The target was GX720_03685, a UPF0122 protein from Eubacteriales, and the sequence used may be only one domain of it. Its site combined several helices with the loops beside them. The binder was a nanobody, numbered here sequentially along the chain rather than by an antibody scheme.

Target sequence: MSKRSEHAPEPSHTDICLWLDYYGELLSERQRGVLSLYYNEDWSLSEIADETGLSRQGVHDQIRRGTARLSELEEALALSARDRQIEKLILRALDREEADDREALRLCLSELLASIRPGTEENEHKRMIHGLI

Starting nanobody: QVQLQESGGGLVQAGGSLRLSCAASGSTDGIDNMGWYRQAPGKEREFVATINPFGITNYADSVKGRFTISRDNAKNTVYLQMNSLKPEDTAVYYCAVAVETGRRTRNGFSYWGQGTQVTVSS

Computed backbone of the complex, before any changes:
């Protein structure tokens, strides 16, 4: 439970489908299959139970655990969030190029480069490229 | 055999907030998605938000960031917190639940409430 009165937004259906793409191979084969049938294929719990041989409660438990696990993996690894930021910066750079704003384009590309580089070395390299030191 | 009881509607000024509730009773074992739709006079009923049993949500673009759907599975109750209300949000709001039928869809809701009026004055 959050210590604040407000909670973080619940993940969307789109988020779960994306996280299955990013992290599905980190789940057990059974769990990935159940999640895909439920979220990608919109199967009911009863249909999944019939197909998999699990009880309906067993399917429910697999979806609950798998949904939580996908959220934990994204919280730890942030692969979808990173790709969204990269896409945002690329789209911004394309917009700056179309507007013939070369200074803004260079800043977008430098920010993009910094976003894929780790740690302290990344920060120093970014400053050297930008001439900001 | 699911009965739905909405509450929480009313009159509110623009910028205000309301919280809708909908309790499901009866044969509730098969309830999957719960959601809210709305219908303004002279318009078709439109999707507002849904939430599945695992807390996964969907929102119409027109309400994202202003409305929050939540549910209490133990009480079979769904809520809609509506903030930053606009005159365009004026409508009858309907609670809906989907029961397992071999196919799950947001648009395949099996049971609907009677609706609760939300009126947002300027």
């Amino acid at each position: 439970m959050s210590k604040r009165s407000e909670h973080a937004p619940e993940p969307s259906h789109t988020d779960i489908c994306l996280w299955l793409d990013y992290y599905g191979e980190l789940l057990s084969e059974r769990q990935r299959g159940v999640l895909s049938l439920y979220y990608n294929e919109d199967w009911s719990l009863s249909e999944i139970a019939d197909e998999t041989g699990l009880s309906r409660q067993g399917v429910h438990d697999q979806i609950r655990r798998g949904t939580a696990r996908l959220s934990e993996l994204e919280e730890a690894l942030a692969l979808s969030a990173r790709d969204r930021q990269i896409e945002k910066l690329i789209l911004r750079a394309l917009d700056r190029e179309e507007a013939d704003d070369r200074e803004a384009l260079r800043l977008c590309l430098s920010e993009l480069l910094a976003s894929i580089r780790p740690g302290t070395e990344e920060n120093e390299h970014k400053r050297m490229i930008h001439g900001l030191i | 055999q699911v009965q739905l009881q909405e509450s929480g509607g009313g009159l509110v000024q623009a910028g205000g907030s309301l919280r809708l509730s909908c309790a499901a009773s009866g044969s509730t074992d098969g309830i999957d998605n719960m959601g809210w739709y709305r219908q303004a006079p002279g318009k078709e009923r439109e999707f507002v938000a849904t939430i599945n049993p695992f807390g996964i949500t969907n929102y119409a673009d027109s309400v994202k960031g202003r409305f929050t759907i939540s549910r209490d599975n133990a009480k079979n109750t769904v809520y809609l917190q509506m903030n930053s209300l606009k005159p365009e949000d004026t409508a009858v709001y309907y609670c809906a639940v989907a029961v397992e039928t071999g196919r799950r869809t947001r648009n395949g809701f099996s049971y609907w409430g009677q609706g609760t009026q939300v009126t947002v004055s300027s």

On the target, the site took in an N-terminal stretch from Glu10 to Ile16, a segment from Tyr38 to Glu47, and a helical face from Arg56 to Arg64. All structures and outcomes here were computed, and none was checked by experiment. Each candidate was built on the incumbent, the best design so far, and compared with it. Mutated residues always belong to the binder, and their contact partners to the target.

The first candidate was Gly102Asn/Arg104Trp, in CDR3. Gly102 had grazed Ser44 and Glu47, and Arg104 had formed a salt bridge with Asp42. Given these mutations, the binder was predicted to bind about as well as before, and the incumbent stayed. Both new side chains only brushed Glu47, suggesting that the salt bridge was dispensable.

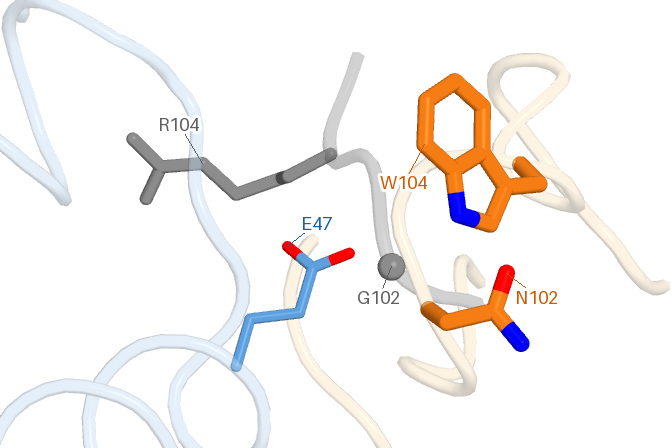
Gly102Asn/Arg104Trp near target Glu47, with the old binder overlaid on the new pose; in close-ups, old side chains are gray, new ones orange and target residues blue. Each close-up shows one of several predicted models, with close polar atoms joined by dashes; some don't hold up in repeat predictions, and the text doesn't count them.

Next came Asp29Glu/Asp32Thr/Ile56Ala. In CDR1, Asp29 had skimmed Arg56 and Asp32 had hydrogen-bonded to Tyr38. In CDR2, Ile56 had rested against Pro11, Ser12, His13, Ile16, Tyr39 and Thr67. The computed outcome against the incumbent was a large loss. The binder could not be placed reliably. Shortening Ile56 may have left a cavity, and threonine may have missed Tyr38, but the effects could not be separated.

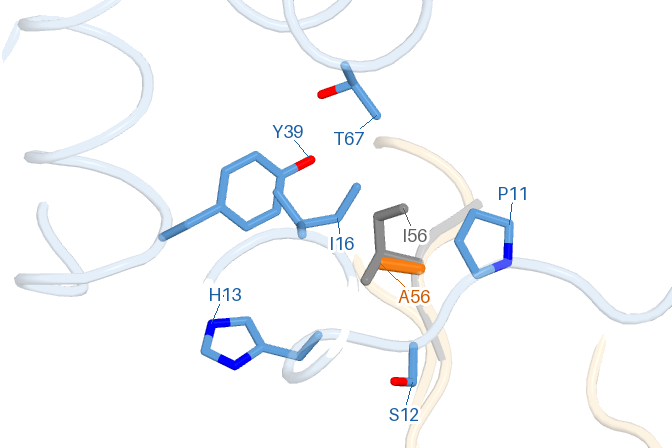
Ile56Ala overlaid on the earlier pose, among target Pro11, Ser12, His13, Ile16, Tyr39 and Thr67.

Asp32Val/Arg103Asn replaced the hydrogen-bond partner of Tyr38 and a CDR3 arginine that had lightly touched Glu47. Introducing the pair sharply lowered predicted binding. Val32 only grazed Leu45 and Arg56, and Asn103 made no lasting contact, although the binder's Arg104 gained packing and a salt bridge with Glu47. Valine's side chain cannot hydrogen-bond, so losing the link to Tyr38 was the likelier cause.

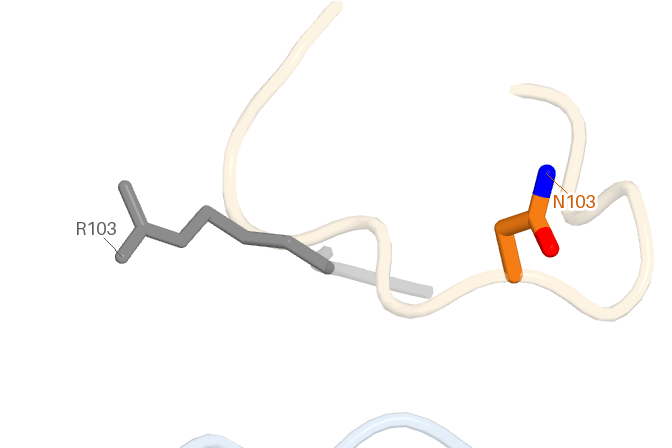
Arg103Asn, with the old binder overlaid on the new pose and no target residue near enough to draw.

In Gly30Ala/Phe54Ile/Arg103Lys, Gly30 and Arg103 had made only glancing contacts, with Arg56 and Glu47 respectively, while Phe54 had nestled among Tyr38, His60, Ile63 and Arg64. With these mutations, the binder was expected to bind far worse. No dependable complex emerged. A flat ring suits such aromatic and aliphatic neighbors, and branched isoleucine may have filled the space poorly.

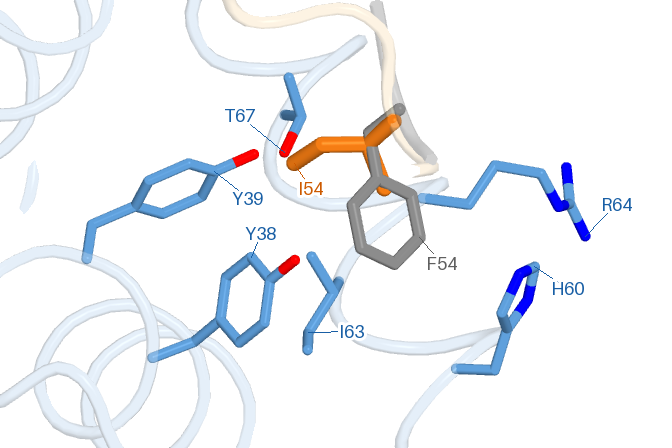
Phe54Ile overlaid on the earlier pose, beside target Tyr38, Tyr39, His60, Ile63, Arg64 and Thr67.

Asp29Glu/Gly30Glu changed two CDR1 residues at the fringe of Arg56. Relative to the incumbent, the modelled result was a wash, and the pair was not kept. Both glutamates remained marginal to Arg56, so the extra negative charge apparently found little use. This also made Asp29Glu an unlikely cause of the second candidate's loss.

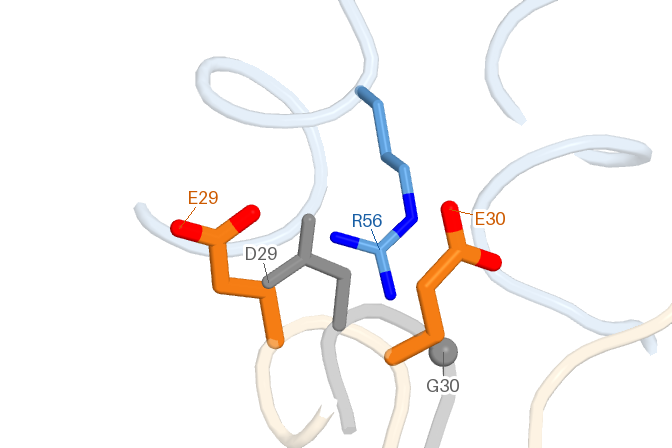
Asp29Glu/Gly30Glu beside target Arg56.

Asn52Phe/Gly102Tyr put aromatic rings where Asn52 had brushed Tyr38 and Tyr39, and Gly102 had brushed Ser44 and Glu47. Introducing them was predicted to weaken binding greatly. The binder's position became uncertain. Either ring might have crowded the interface, though such faint original contacts did not explain the result.

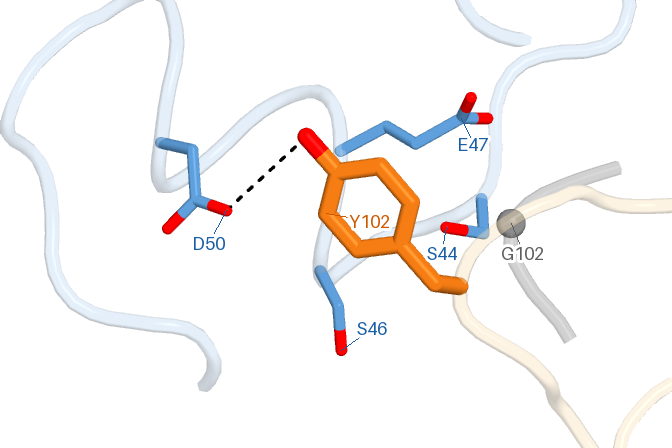
Gly102Tyr near target Ser44, Ser46, Glu47 and Asp50.

Phe54Lys/Glu100Gln altered the ring lying against Tyr38, His60, Ile63 and Arg64, along with a CDR3 acid. Glu100 had leaned on Ser44 and Leu45, hydrogen-bonded to the side chain and backbone of Ser46, and formed a salt bridge with Arg56. So mutated, the binder was predicted to bind much worse. It had no well-defined placement. Lysine would bring positive charge near Arg64, and neutral glutamine would forfeit the salt bridge; either could have been costly.

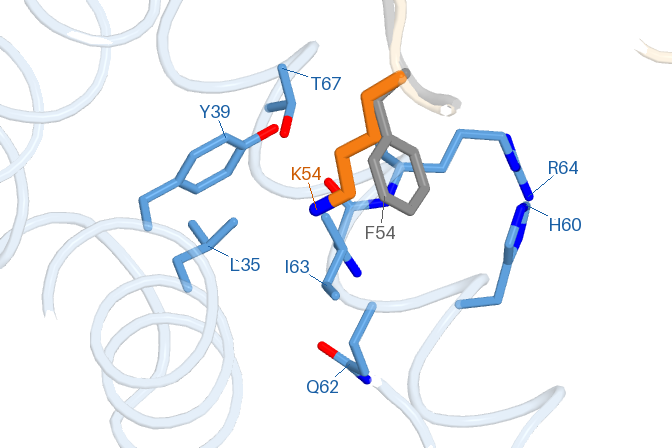
Phe54Lys overlaid on the earlier pose, with target Leu35, Tyr39, His60, Gln62, Ile63, Arg64 and Thr67.

Thr57Trp/Ser110Thr followed. Thr57, in CDR2, had lain against Glu10 and made backbone-to-backbone hydrogen bonds with Pro11 and His13, while Ser110 in CDR3 had no persistent contact. The computed outcome was a gain, and this candidate became the incumbent. Trp57 kept the backbone pairing, spread over Glu10, Pro11 and Ser12, and hydrogen-bonded to the Glu10 backbone. Thr110 stayed clear of the target, so the broad indole probably helped by covering the N-terminal loop, though it was not tested alone.

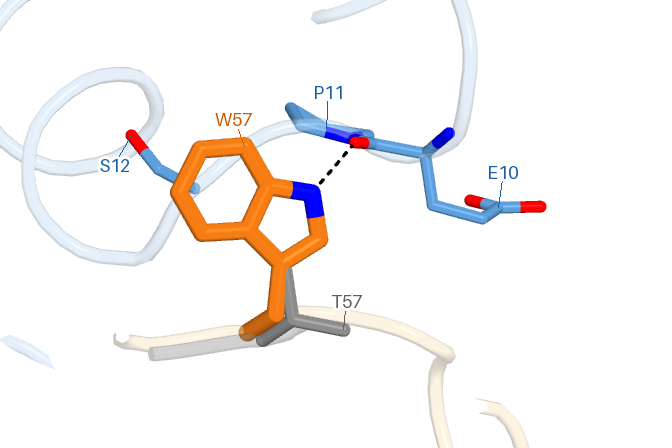
Thr57Trp against target Glu10, Pro11 and Ser12.

Pro53Val/Ile56Leu/Gly102Asn was built on that design. Pro53 had just reached Tyr38, Ile56 had sat between the N-terminal stretch, Tyr39 and Thr67, and Gly102 now had a backbone hydrogen bond to Ser44. Introducing the three cut predicted binding severely. No trustworthy pose was found. Asn102 had been tolerated in the first candidate, so suspicion fell on CDR2, where leucine's different branching or valine in place of proline might have spoiled the fit.

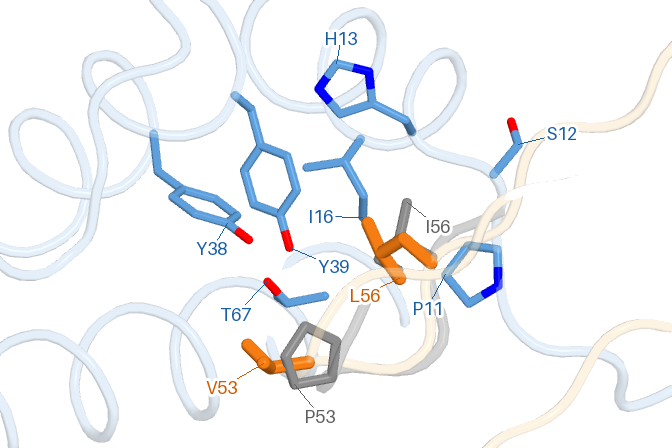
Ile56Leu/Pro53Val near target Pro11, Ser12, His13, Ile16, Tyr38, Tyr39 and Thr67.

Phe54Gln/Gly55Tyr/Trp57Phe changed CDR2 at the ring beside His60 and Ile63, a glycine skirting Glu10 and Pro11, and the indole covering Glu10 to Ser12. With this set, the binder was expected to bind far less well. Its placement was unresolved. Glutamine offered less nonpolar surface, tyrosine might have strained the loop, and phenylalanine lacked the indole's hydrogen-bond donor, so no single cause stood out.

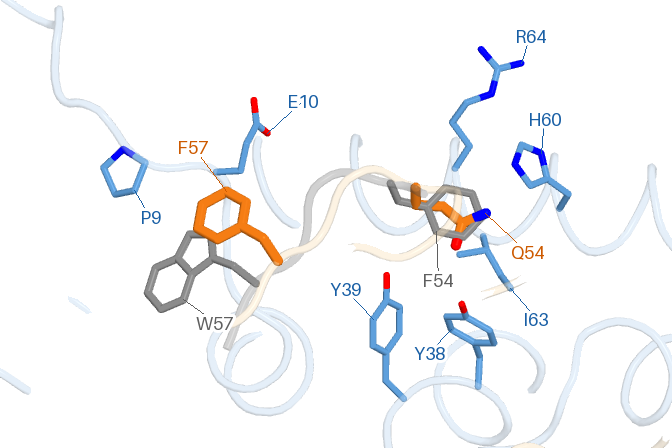
Phe54Gln/Trp57Phe with target Pro9, Glu10, Tyr38, Tyr39, His60, Ile63 and Arg64.

Phe54Leu/Arg103Lys/Arg104Ile replaced the same ring and two arginines, which in this incumbent formed salt bridges with Glu47 and Asp42 respectively. The modelled outcome was a heavy loss. Again the complex was poorly defined. Arg104 had proved replaceable earlier, whereas every candidate lacking Phe54 had fared badly. That suggested a need for the aromatic ring, although other mutations always accompanied its removal.

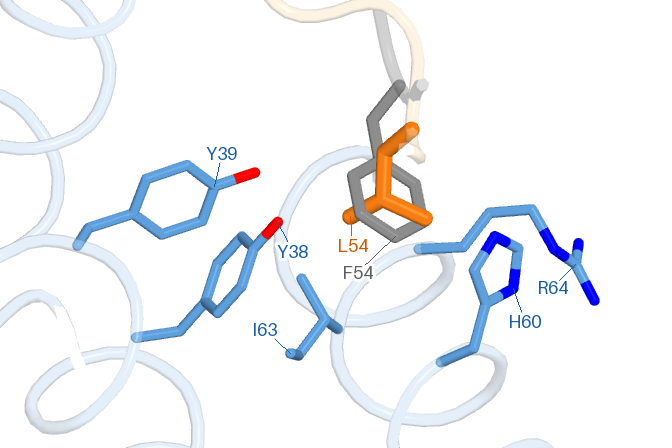
Phe54Leu among target Tyr38, Tyr39, His60, Ile63 and Arg64.

Ile56Asn/Arg104Lys exchanged the nonpolar residue between the N-terminal stretch and Tyr39, and the arginine paired with Asp42. Introducing these raised predicted binding, and both were carried forward. Asn56 hydrogen-bonded to Tyr39 and the Pro11 backbone while resting on His13 and Tyr39. Lys104 lay against Trp43 and left the salt bridge behind, and Trp57 lost its Glu10 packing and backbone pairing with Pro11. The spot around binder position 56 apparently had polar groups that an amide could satisfy, though lysine may also have contributed.

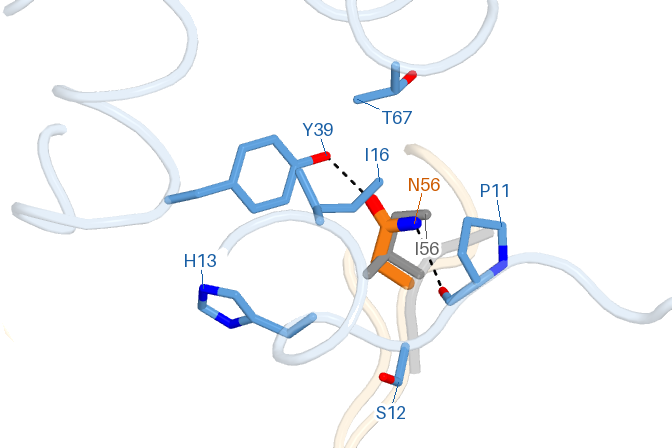
Ile56Asn among target Pro11, Ser12, His13, Ile16, Tyr39 and Thr67.

Asn56Leu/Trp57Asn replaced the amide linking Pro11 and Tyr39, and the indole that lay on Pro11 and Ser12 and bonded to the Glu10 backbone. Given this pair, the binder was predicted to bind much more weakly. It settled in no credible position. Leucine could not make the amide's hydrogen bonds, and asparagine would cover less of the loop, so the hold on this stretch was probably weakened.

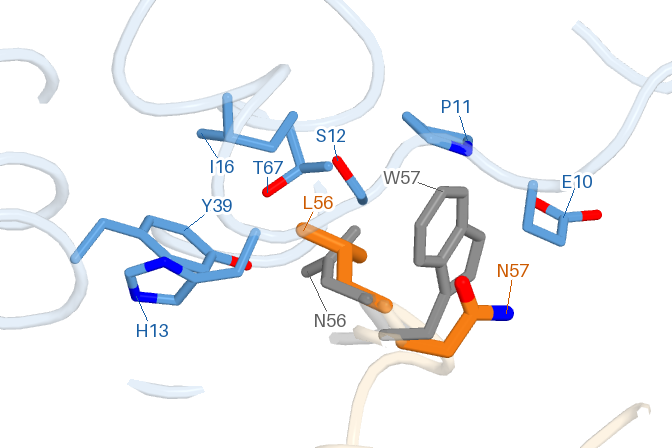
Asn56Leu/Trp57Asn beside target Glu10, Pro11, Ser12, His13, Ile16, Tyr39 and Thr67.

In Asp32Glu/Asn56Asp, Asp32 had both hydrogen-bonded to and pressed against Tyr38, and Asn56 had linked Pro11 and Tyr39 while touching His13. Against the incumbent, the computed outcome was a large loss. Glu32 kept the hydrogen bond but lost the packing. Asp56 held on to His13 and Tyr39 but lost the bond to the Pro11 backbone, plausibly because a carboxylate cannot donate to a carbonyl. Trp57 regained its Glu10 packing. Either mutation could have been responsible.

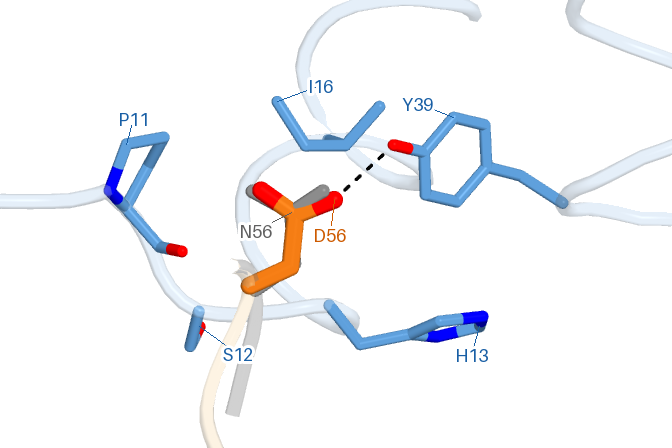
Asn56Asp with target Pro11, Ser12, His13, Ile16 and Tyr39.

Pro53Met/Asn58Lys/Glu100Asp came next. Pro53 had grazed Tyr38, and Asn58 had grazed His13 and Thr14. Glu100 had engaged Ser44, Ser46 and Arg56. Introducing the three improved predicted binding, making this the incumbent. Met53 reached Leu45 and His60, and Lys58 lay along His13. Asp100 kept the Arg56 salt bridge and Ser46 bonds, adding a hydrogen bond to Ser44 and packing on Ser46. The binder's Asn52 also gained a hydrogen bond to Tyr38. Longer side chains in CDR2 and a shorter acid in CDR3 seemed to fit more snugly, but the credit could not be divided.

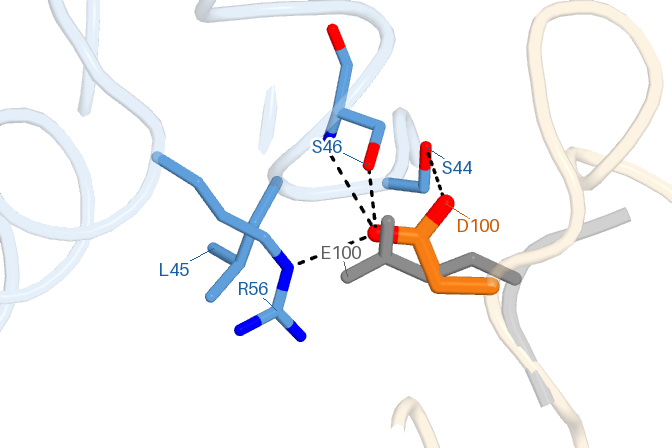
Glu100Asp beside target Ser44, Leu45, Ser46 and Arg56.

Arg103His/Thr105His changed two CDR3 residues that had only skimmed Glu47 and, for Thr105, Ser44. With both histidines, the binder was expected to bind no differently, and the incumbent stood. His103 stayed peripheral, His105 made a backbone hydrogen bond to Glu47, and the binder's Arg106 formed a salt bridge with it. Contacts at this edge apparently added little.

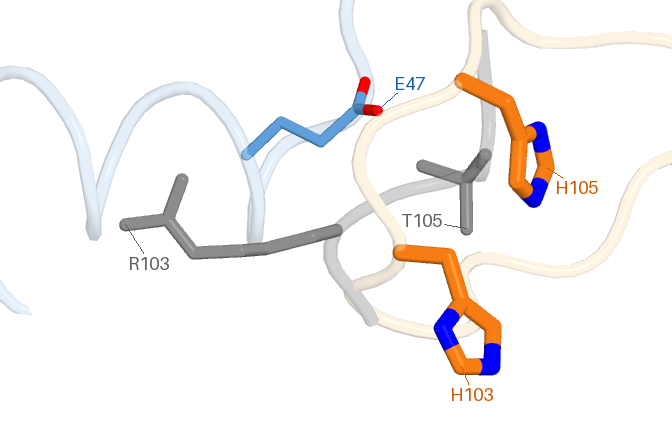
Arg103His/Thr105His near target Glu47, with the old binder overlaid on the new pose.

The best design overall carried Pro53Met/Ile56Asn/Thr57Trp/Asn58Lys/Glu100Asp/Arg104Lys/Ser110Thr. It was predicted to bind far better than the starting nanobody, and its interface was modelled with confidence.

Final nanobody: QVQLQESGGGLVQAGGSLRLSCAASGSTDGIDNMGWYRQAPGKEREFVATINMFGNWKYADSVKGRFTISRDNAKNTVYLQMNSLKPEDTAVYYCAVAVDTGRKTRNGFTYWGQGTQVTVSS

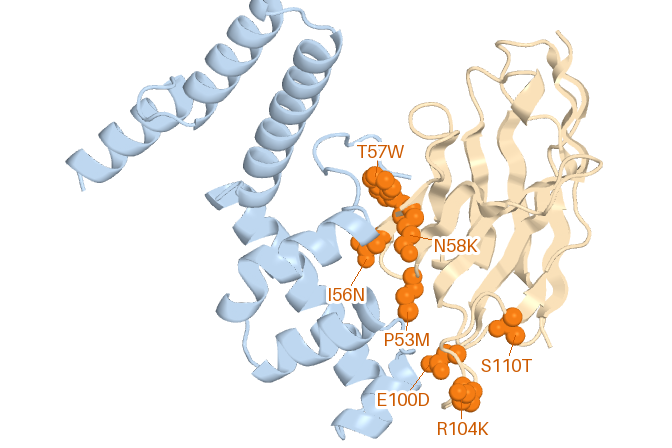
The final complex, with the target pale blue, the binder pale orange and side chains that differ from the start as orange spheres.

The predictions favored an interface carried mainly by CDR2, though mutations were always tested in groups. They favored phenylalanine at binder position 54 against target Tyr38, His60, Ile63 and Arg64, with flexible, nonpolar Met53 reaching Leu45 and His60. Along the target's N-terminal stretch, they favored a neutral amide at 56 to link Pro11 and Tyr39, a broad indole at 57 with its backbone paired to His13, and lysine at 58 against His13. Target Tyr38 was best served by short polar partners, Asp32 and Asn52, and the Ser44, Ser46 and Arg56 patch by a short acid at 100. The binder's Arg106 also rested on Trp43.

Changes to avoid, as seen in candidates with large predicted losses, included replacing Phe54 or Asp32, putting alanine, leucine or aspartate at 56, swapping Trp57 for phenylalanine or asparagine, neutralizing position 100, and adding rings at 52, 55 or 102. Extra acid at 29 and 30 and salt bridges to target Asp42 or Glu47 offered little predicted benefit.